# Shaping a minibinder for a Methanospirillum protein adenylyltransferase

A tryptophan on a helix is the landmark of this site on the target, a protein adenylyltransferase from Methanospirillum. Around it lie two isoleucines, a serine and a lysine, so greasy and polar surfaces sit side by side.

Target sequence: MNKVQVNILVDQPPLNKDLILKTIRELSPEFRTVYKVKRLGLFGSYASGSAHEHSDIDILAEFEPGADIWDLSGLKIKLESIFGVSVDVTTVSALKPEMRDSILANIAYS

Starting binder, 78 residues: SNEALEILEAMQNEAVERAERRLGIDASDRAVRREIKERFNDFARREFGSPSDFLAVAQDPEAFEAFLERFIEAEEAQ

A model of the two together, with the target as the first chain:
């Protein structure tokens, strides 16, 4: 009878760098198979520990050849469903050249 | 590119809103929104031979409305 309390009140642990990276690592086979993901990196406020209530999760995605917008969009939708917060998925080529060094210096991989 | 993703996301959000109004889905439910967006992507992927063909439709208001209506009609028929 109390399983509803346990299930509903089994809050996800607070989102942090380690939890996000662990989850991405555990789901890597699915991300590779379904979305052609080669590797995901975490950057931005969650990587630096400065995230707040309205912070987006910032993800740098590297895709296998042949990936397209459907893979990118599907990955974003999946990550948002998993974490319950907005996720910004980008690629190296979409980053402005002047911002790449800063982002890559702070990126964390699983 | 991020611009193309933003365009696609705007269409997905419109699809969710219209599905809520027309089909009575619970748009406050994260899993329901995800399913609608995934089905929208599958529908668009089947309808268009390439991402650029889809994006041309997304940027034409009349084609956009016609496409979105076709998606909702397909969902109604299930």
């Amino acid at each position: 009878m109390n399983k509803v309390q346990v299930n509903i009140l089994v809050d996800q642990p607070p989102l942090n760098k380690d939890l996000i990276l662990k989850t991405i690592r555990e789901l890597s086979p699915e991300f590779r198979t379904v979305y052609k993901v080669k590797r995901l990196g975490l950057f931005g406020s969650y990587a630096s520990g400065s995230a707040h209530e309205h912070s987006d999760i910032d993800i740098l995605a590297e895709f296998e050849p042949g990936a397209d917008i459907w893979d990118l969009s599907g990955l974003k939708i999946k990550l948002e469903s998993i974490f319950g917060v907005s996720v910004d998925v980008t690629t190296v080529s979409a980053l402005k050249p002047e911002m790449r060094d800063s982002i890559l210096a702070n990126i964390a991989y699983s | 590119s991020n611009e193309a993703l933003e365009i696609l996301e705007a269409m997905q959000n419109e699809a969710v809103e219209r599905a809520e109004r027309r089909l009575g889905i619970d748009a406050s439910d994260r899993a329901v929104r995800r399913e609608i967006k995934e089905r929208f992507n599958d529908f668009a992927r089947r309808e268009f031979g390439s991402p650029s063909d889809f994006l041309a439709v997304a940027q034409d208001p009349e084609a956009f409305e016609a496409f979105l209506e076709r998606f909702i009609e397909a969902e109604e028929a299930q």

All structures and binding effects described here are computed with a model, not measured.

The binder meets the tryptophan, W70, with three helices. Helix 1 also lies along the target's I69, L72, S73 and K76, helix 2 extends past I77 to S81 and G84, and helix 3 reaches D68 and I69. Each trial begins from the best design so far and is compared with it, and edits carry forward only if they improve the prediction.

## Where helix 2 meets the target

The binder's I25 sits in a loop with no lasting target contact, while its K37, in helix 2, rests against the target's I77. Is I25V+K37E predicted to let the binder engage the target more strongly?

No, about as strongly, so neither edit is kept. E37 only grazes I77, while the binder's L5 gains contact with the target's I69 and its R34 with E80. Position 37 seems able to tolerate a reversal of charge.

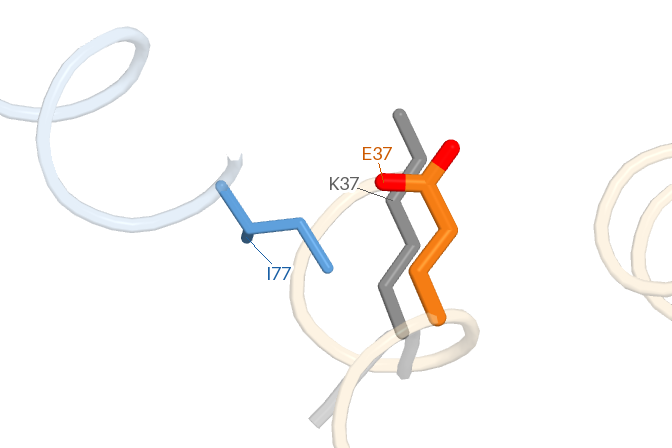
K37E beside the target's I77, with the old side chain in gray, the new one in orange and the target in blue. Throughout, dashed lines are the polar contacts of just the one model drawn; the text counts only contacts that most of the models share.

The binder's M11, in helix 1, has no regular partner on the target. Its N41, in helix 2, lies against W70 and hydrogen-bonds to S73. In the model, does M11V+N41V tighten or loosen the complex?

It loosens the modelled complex greatly, and the binder can no longer be placed with confidence. Valine's side chain cannot hydrogen-bond to S73, which is a plausible cause, though M11V may contribute.

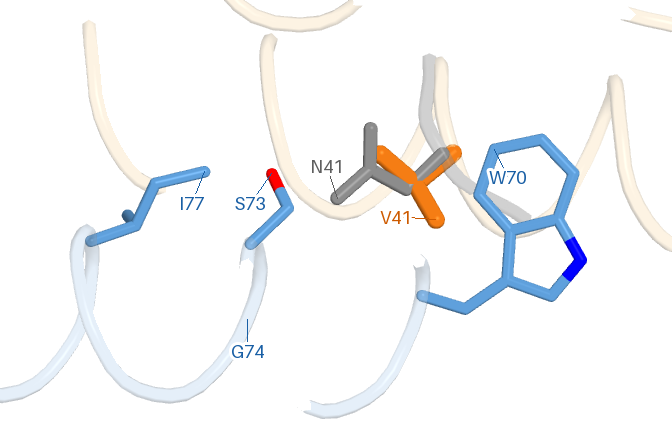
N41V among the target's W70, S73, G74 and I77.

In binder helix 2, R34 touches the target's I77 and S81 and hydrogen-bonds to the latter, while A44 sits against W70. What verdict would you give R34K+A44I for binding?

Unfavourable; predicted binding falls steeply, and no reliable pose emerges. Isoleucine may crowd W70 where alanine fits, or lysine may replace arginine poorly. This trial cannot separate the two.

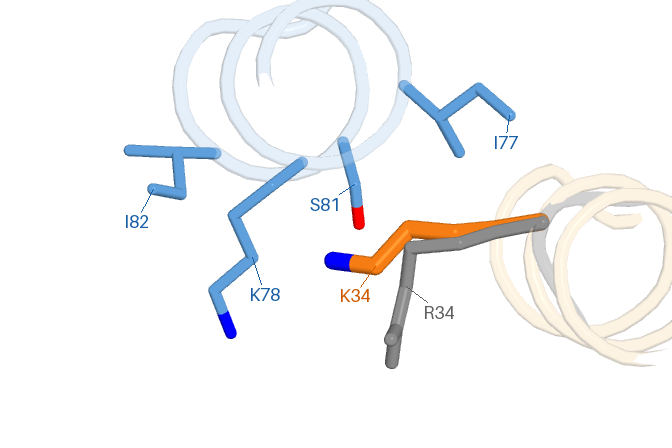
R34K, laid onto the earlier design's pose, with the target's I77, K78, S81 and I82.

## The flank formed by I69 and K76

E9, in binder helix 1, lies against the target's K76 and forms a salt bridge with it. Is E9Q expected to make the binder hold the target more strongly?

No, far less strongly, and the model finds no convincing arrangement. Glutamine has nearly the shape of glutamate but no charge, which suggests that attraction to the positive K76 is what matters.

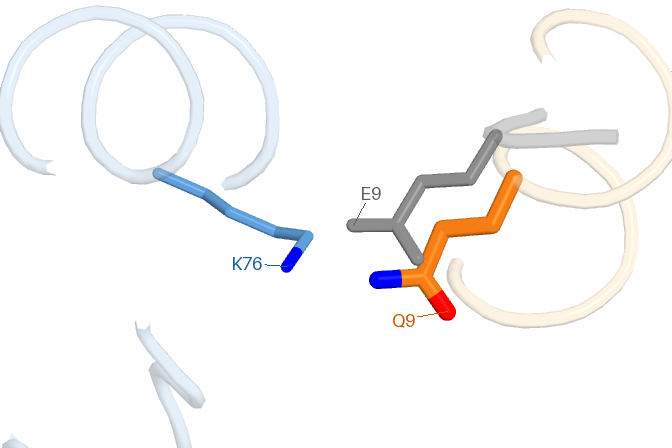
E9Q next to the target's K76.

The neighbouring L8, also in helix 1, nestles against the target's I69 and W70. Does L8F tighten or loosen the computed complex?

It loosens it. F8 touches the same two residues, and the binder even adds contacts, from L5 to I69 and from P51 to W70. The contacts do not explain the loss, although a rigid ring may fit here less comfortably than leucine.

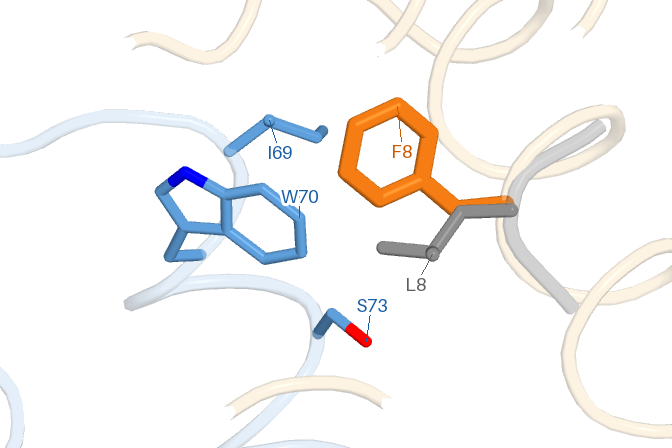
L8F with the target's I69, W70 and S73.

Near the start of helix 1, the binder's small A4 only brushes the target's I69. How would you judge A4L for binding?

Neutral; predicted binding is essentially flat, and the edit is dropped. L4 now leans on I69, as does the binder's L5, but its L8 loses that contact. The larger side chain appears to redistribute the packing without improving it.

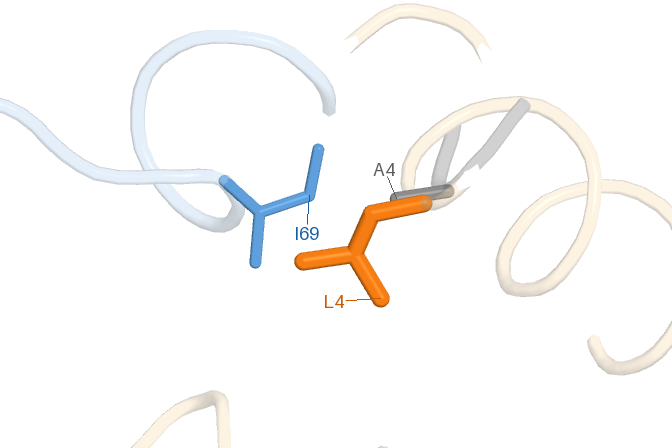
A4L beside the target's I69.

The binder's R45, in helix 2, rests on W70 close to the target's K36, another positive charge. Its A4 again scarcely reaches I69. Will A4I+R45Y make the modelled binder engage more strongly?

No, less strongly, and the predicted pose changes. I4 now meets the target's K76, while Y45 lies among F63, D68, I69, L72 and T91. The added hydrophobic surface may encourage a different, poorer fit, but neither edit can be singled out.

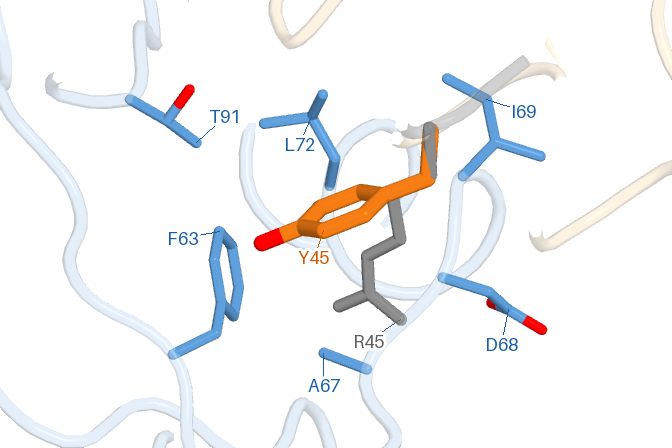
R45Y, with the old binder laid onto the new pose, among the target's F63, A67, D68, I69, L72 and T91.

## The centre of the interface and its outskirts

The starting binder is still the best design so far, with N41 of helix 2 touching the target's W70 and hydrogen-bonding to S73. In the model, does N41Y tighten or loosen the complex?

It loosens the modelled complex severely, leaving no trustworthy pose. Here the loss belongs to position 41 alone. Tyrosine can form hydrogen bonds, but its hydroxyl sits at the far end of a bulky ring, probably out of place for S73.

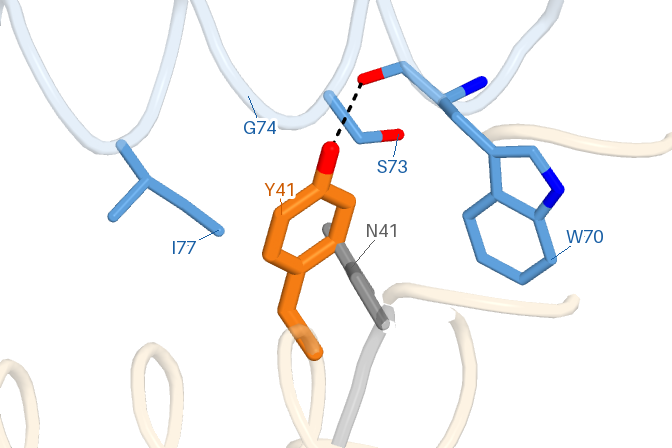
N41Y with the target's W70, S73, G74 and I77.

At the tip of helix 1, the binder's N2 makes only glancing contact with the target's V89, T90 and A94. What verdict would you give N2L?

Neutral; computed binding hardly moves, so N2 stays. L2 does settle against A94, but a small hydrophobic contact at the rim seems to add little.

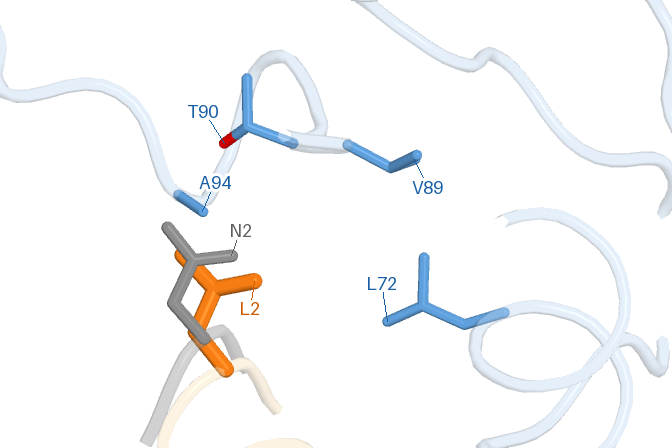
N2L near the target's L72, V89, T90 and A94.

Two binder side chains hydrogen-bond to the target's S73: Q12 from helix 1 and N41 from helix 2, which also touches W70. Is Q12N+N41L predicted to make the binder engage more strongly?

No, much less strongly. The shorter N12 merely skims S73 and I77, and L41 stays against W70 without bonding to S73. The binder's P51 gains contact with W70, while its L8 loses I69. Leaving the serine without either partner is the likely cost, though each edit's share is unknown.

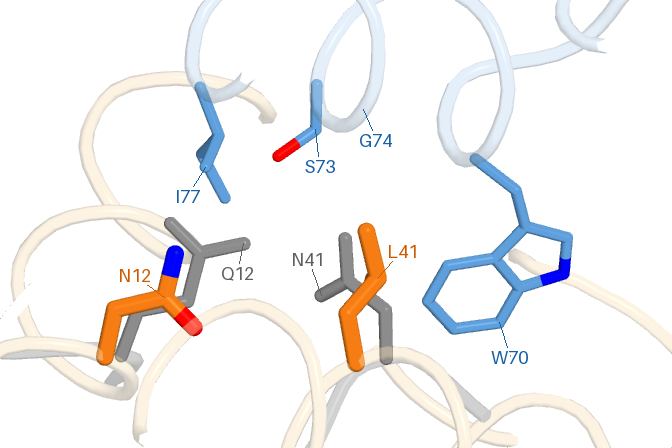
Q12N+N41L around the target's W70, S73, G74 and I77.

E9L puts a hydrophobic side chain where binder helix 1 makes its salt bridge to the target's K76. Does it tighten or loosen the modelled complex?

It loosens it sharply, and the binder's placement becomes uncertain. Leucine could in principle lie along the lysine's carbon chain, but like glutamine it offers no negative charge, which probably accounts for both results.

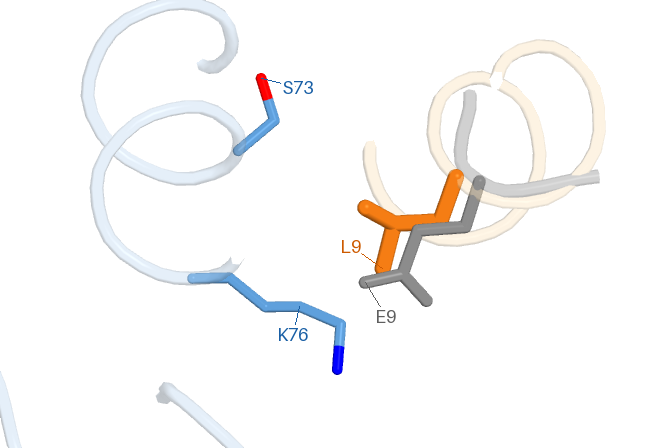
E9L beside the target's S73 and K76.

A44 and R45, neighbours in binder helix 2, both contact the target's W70, with R45 also near the positive K36. How would you rate A44M+R45Y for binding?

Unfavourable; predicted binding drops a long way, with no dependable pose to inspect. Any relief of charge repulsion is evidently not enough. Both trials that enlarge A44 fare badly, hinting at limited room beside W70, but each includes a second edit.

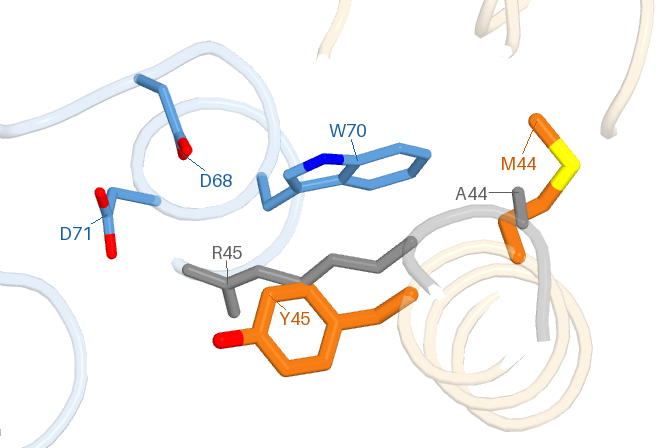
A44M+R45Y with the target's D68, W70 and D71.

The binder's E9 pairs with the target's K76 from helix 1, and its R45 lies on W70 from helix 2. Will E9F+R45K give stronger engagement in the model?

No, far weaker, and the model cannot settle on a bound arrangement. R45K preserves a positive charge, whereas E9F removes the salt bridge. The earlier edits at position 9 make E9F the likelier cause, without clearing R45K.

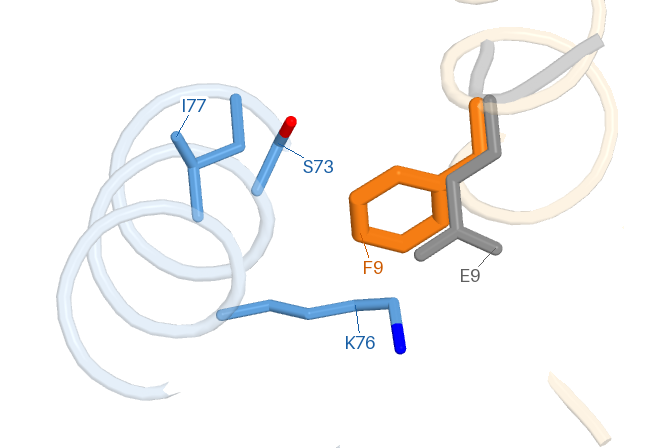
E9F, laid onto the earlier design's pose, with the target's S73, K76 and I77.

N41I places a branched hydrophobic residue in binder helix 2, where asparagine meets the target's W70 and bonds to S73. Does the computed complex tighten or loosen?

It loosens drastically, and no credible pose remains. Valine, tyrosine, leucine and isoleucine here all accompany large losses, with tyrosine and isoleucine each tested alone. The position seems to need a compact polar group that can reach S73.

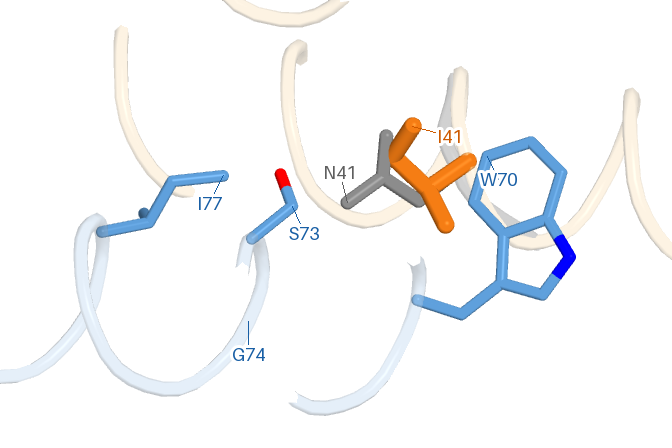
N41I, laid onto the earlier design's pose, among the target's W70, S73, G74 and I77.

Back in binder helix 1, E9I swaps the charged partner of the target's K76 for isoleucine. What is your verdict on binding?

Unfavourable; expected binding is much weaker, and the binder has no well-defined position. Polar, aliphatic and aromatic replacements all give this result, and the missing negative charge is the simplest shared explanation.

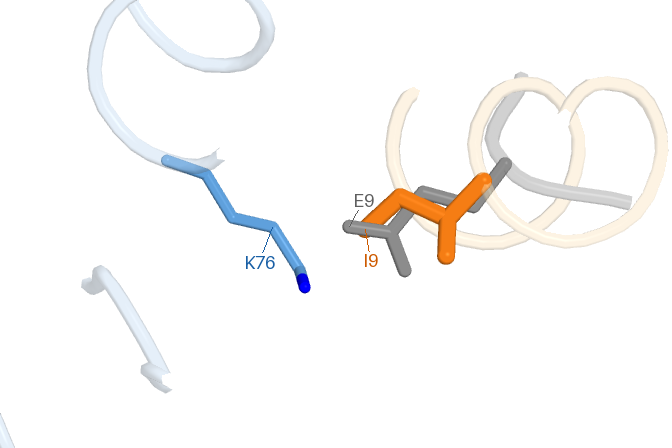
E9I next to the target's K76.

The binder's D60 lies in a loop and makes no consistent contact with the target. Is D60S predicted to let the binder engage more strongly?

No, about as strongly, and the starting binder remains the best design so far. S60 also finds no steady partner, so the position is probably too far from the interface to matter much.

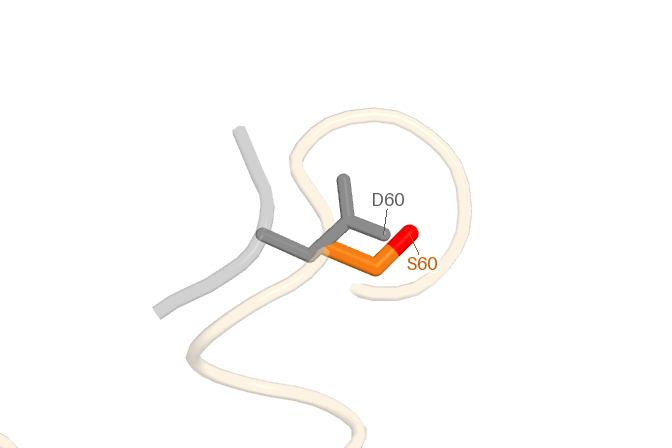
D60S, with no target residue close enough to be drawn.

## The surfaces around S81 and S73

R34, in binder helix 2, stretches across the target's I77 and S81 and hydrogen-bonds to S81. In the model, does R34Y tighten or loosen the complex?

It tightens the modelled complex, and R34Y carries forward. Y34 keeps contact with I77 and S81 and adds the target's E80, although the hydrogen bond is gone. A broad ring lying on the target's helix may more than repay that loss.

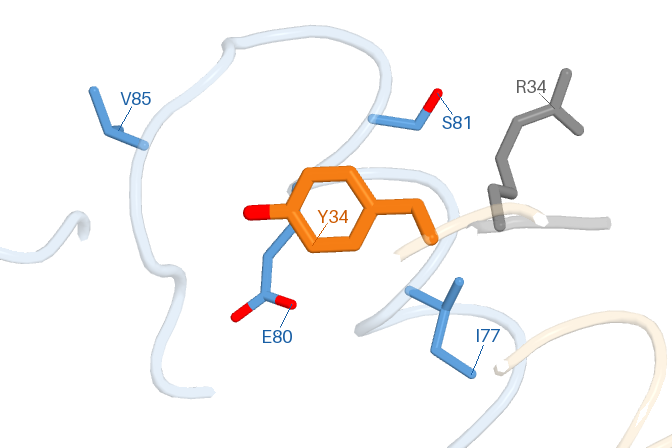
R34Y with the target's I77, E80, S81 and V85.

The best design so far now carries Y34. In its helix 1, L5 presses on the target's L72 and S73, and Q12 hydrogen-bonds to S73. What verdict would you give L5F+Q12I?

Favourable; predicted binding goes up, and both edits are kept. F5 covers the same L72 and S73, while I12 gives up the hydrogen bond and only brushes S73 and I77. Elsewhere, the binder's A4 gains contact with I69 and its L8 with S73, and N41 trades packing against W70 for a hydrogen bond to that residue's backbone. The binder may be seated more snugly, but the credit cannot be assigned to either edit alone.

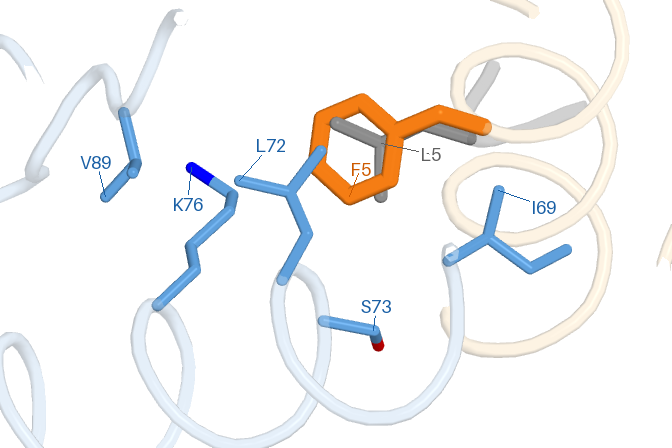
L5F among the target's I69, L72, S73, K76 and V89.

## The interface as a whole

The best design overall carries L5F+Q12I+R34Y. It is predicted to bind far better than the starting binder, and its interface is modelled with confidence.

Final sequence: SNEAFEILEAMINEAVERAERRLGIDASDRAVRYEIKERFNDFARREFGSPSDFLAVAQDPEAFEAFLERFIEAEEAQ

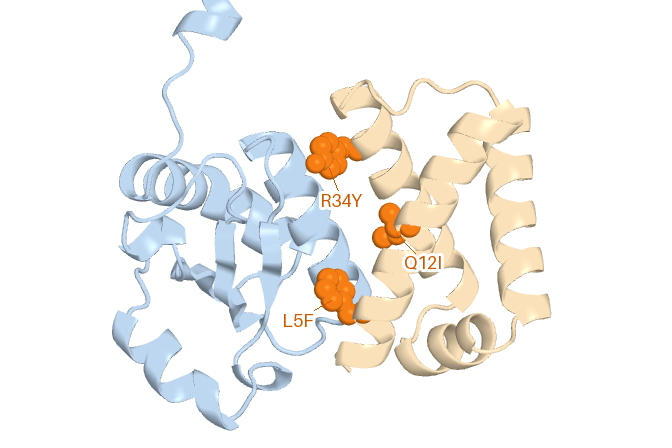
The whole final complex, with the target in pale blue, the binder in pale orange and the side chains that differ from the start as orange spheres.

What does this target want from a binder?

The predictions favour two polar anchors above all: a negative E9 paired with the target's K76, and a compact N41 hydrogen-bonded to S73 and the backbone of W70. Other hydrogen bonds appear expendable, since those of the binder's Q12 and R34 both disappear in improved designs.

Around the anchors, the predictions favour close packing. In the final model, the binder's L8, A44, R45, F48 and F54 surround W70, and R45 also forms a salt bridge with the target's D71. The binder's A4, L8, P51 and F54 cover I69, its K37 meets I77, and its R30 meets G84. Tyrosine suits position 34, where it ends up against E80 and S81, and phenylalanine at 5 is favoured together with isoleucine at 12.

The predictions argue against removing the charge at 9, putting hydrophobic or bulky residues at 41, and using phenylalanine at 8. With less certainty, because those edits come in pairs, they also discourage enlarging A44 or placing tyrosine at 45. An extra hydrophobic contact at the rim, as with leucine at 2 or 4, brings no predicted gain by itself.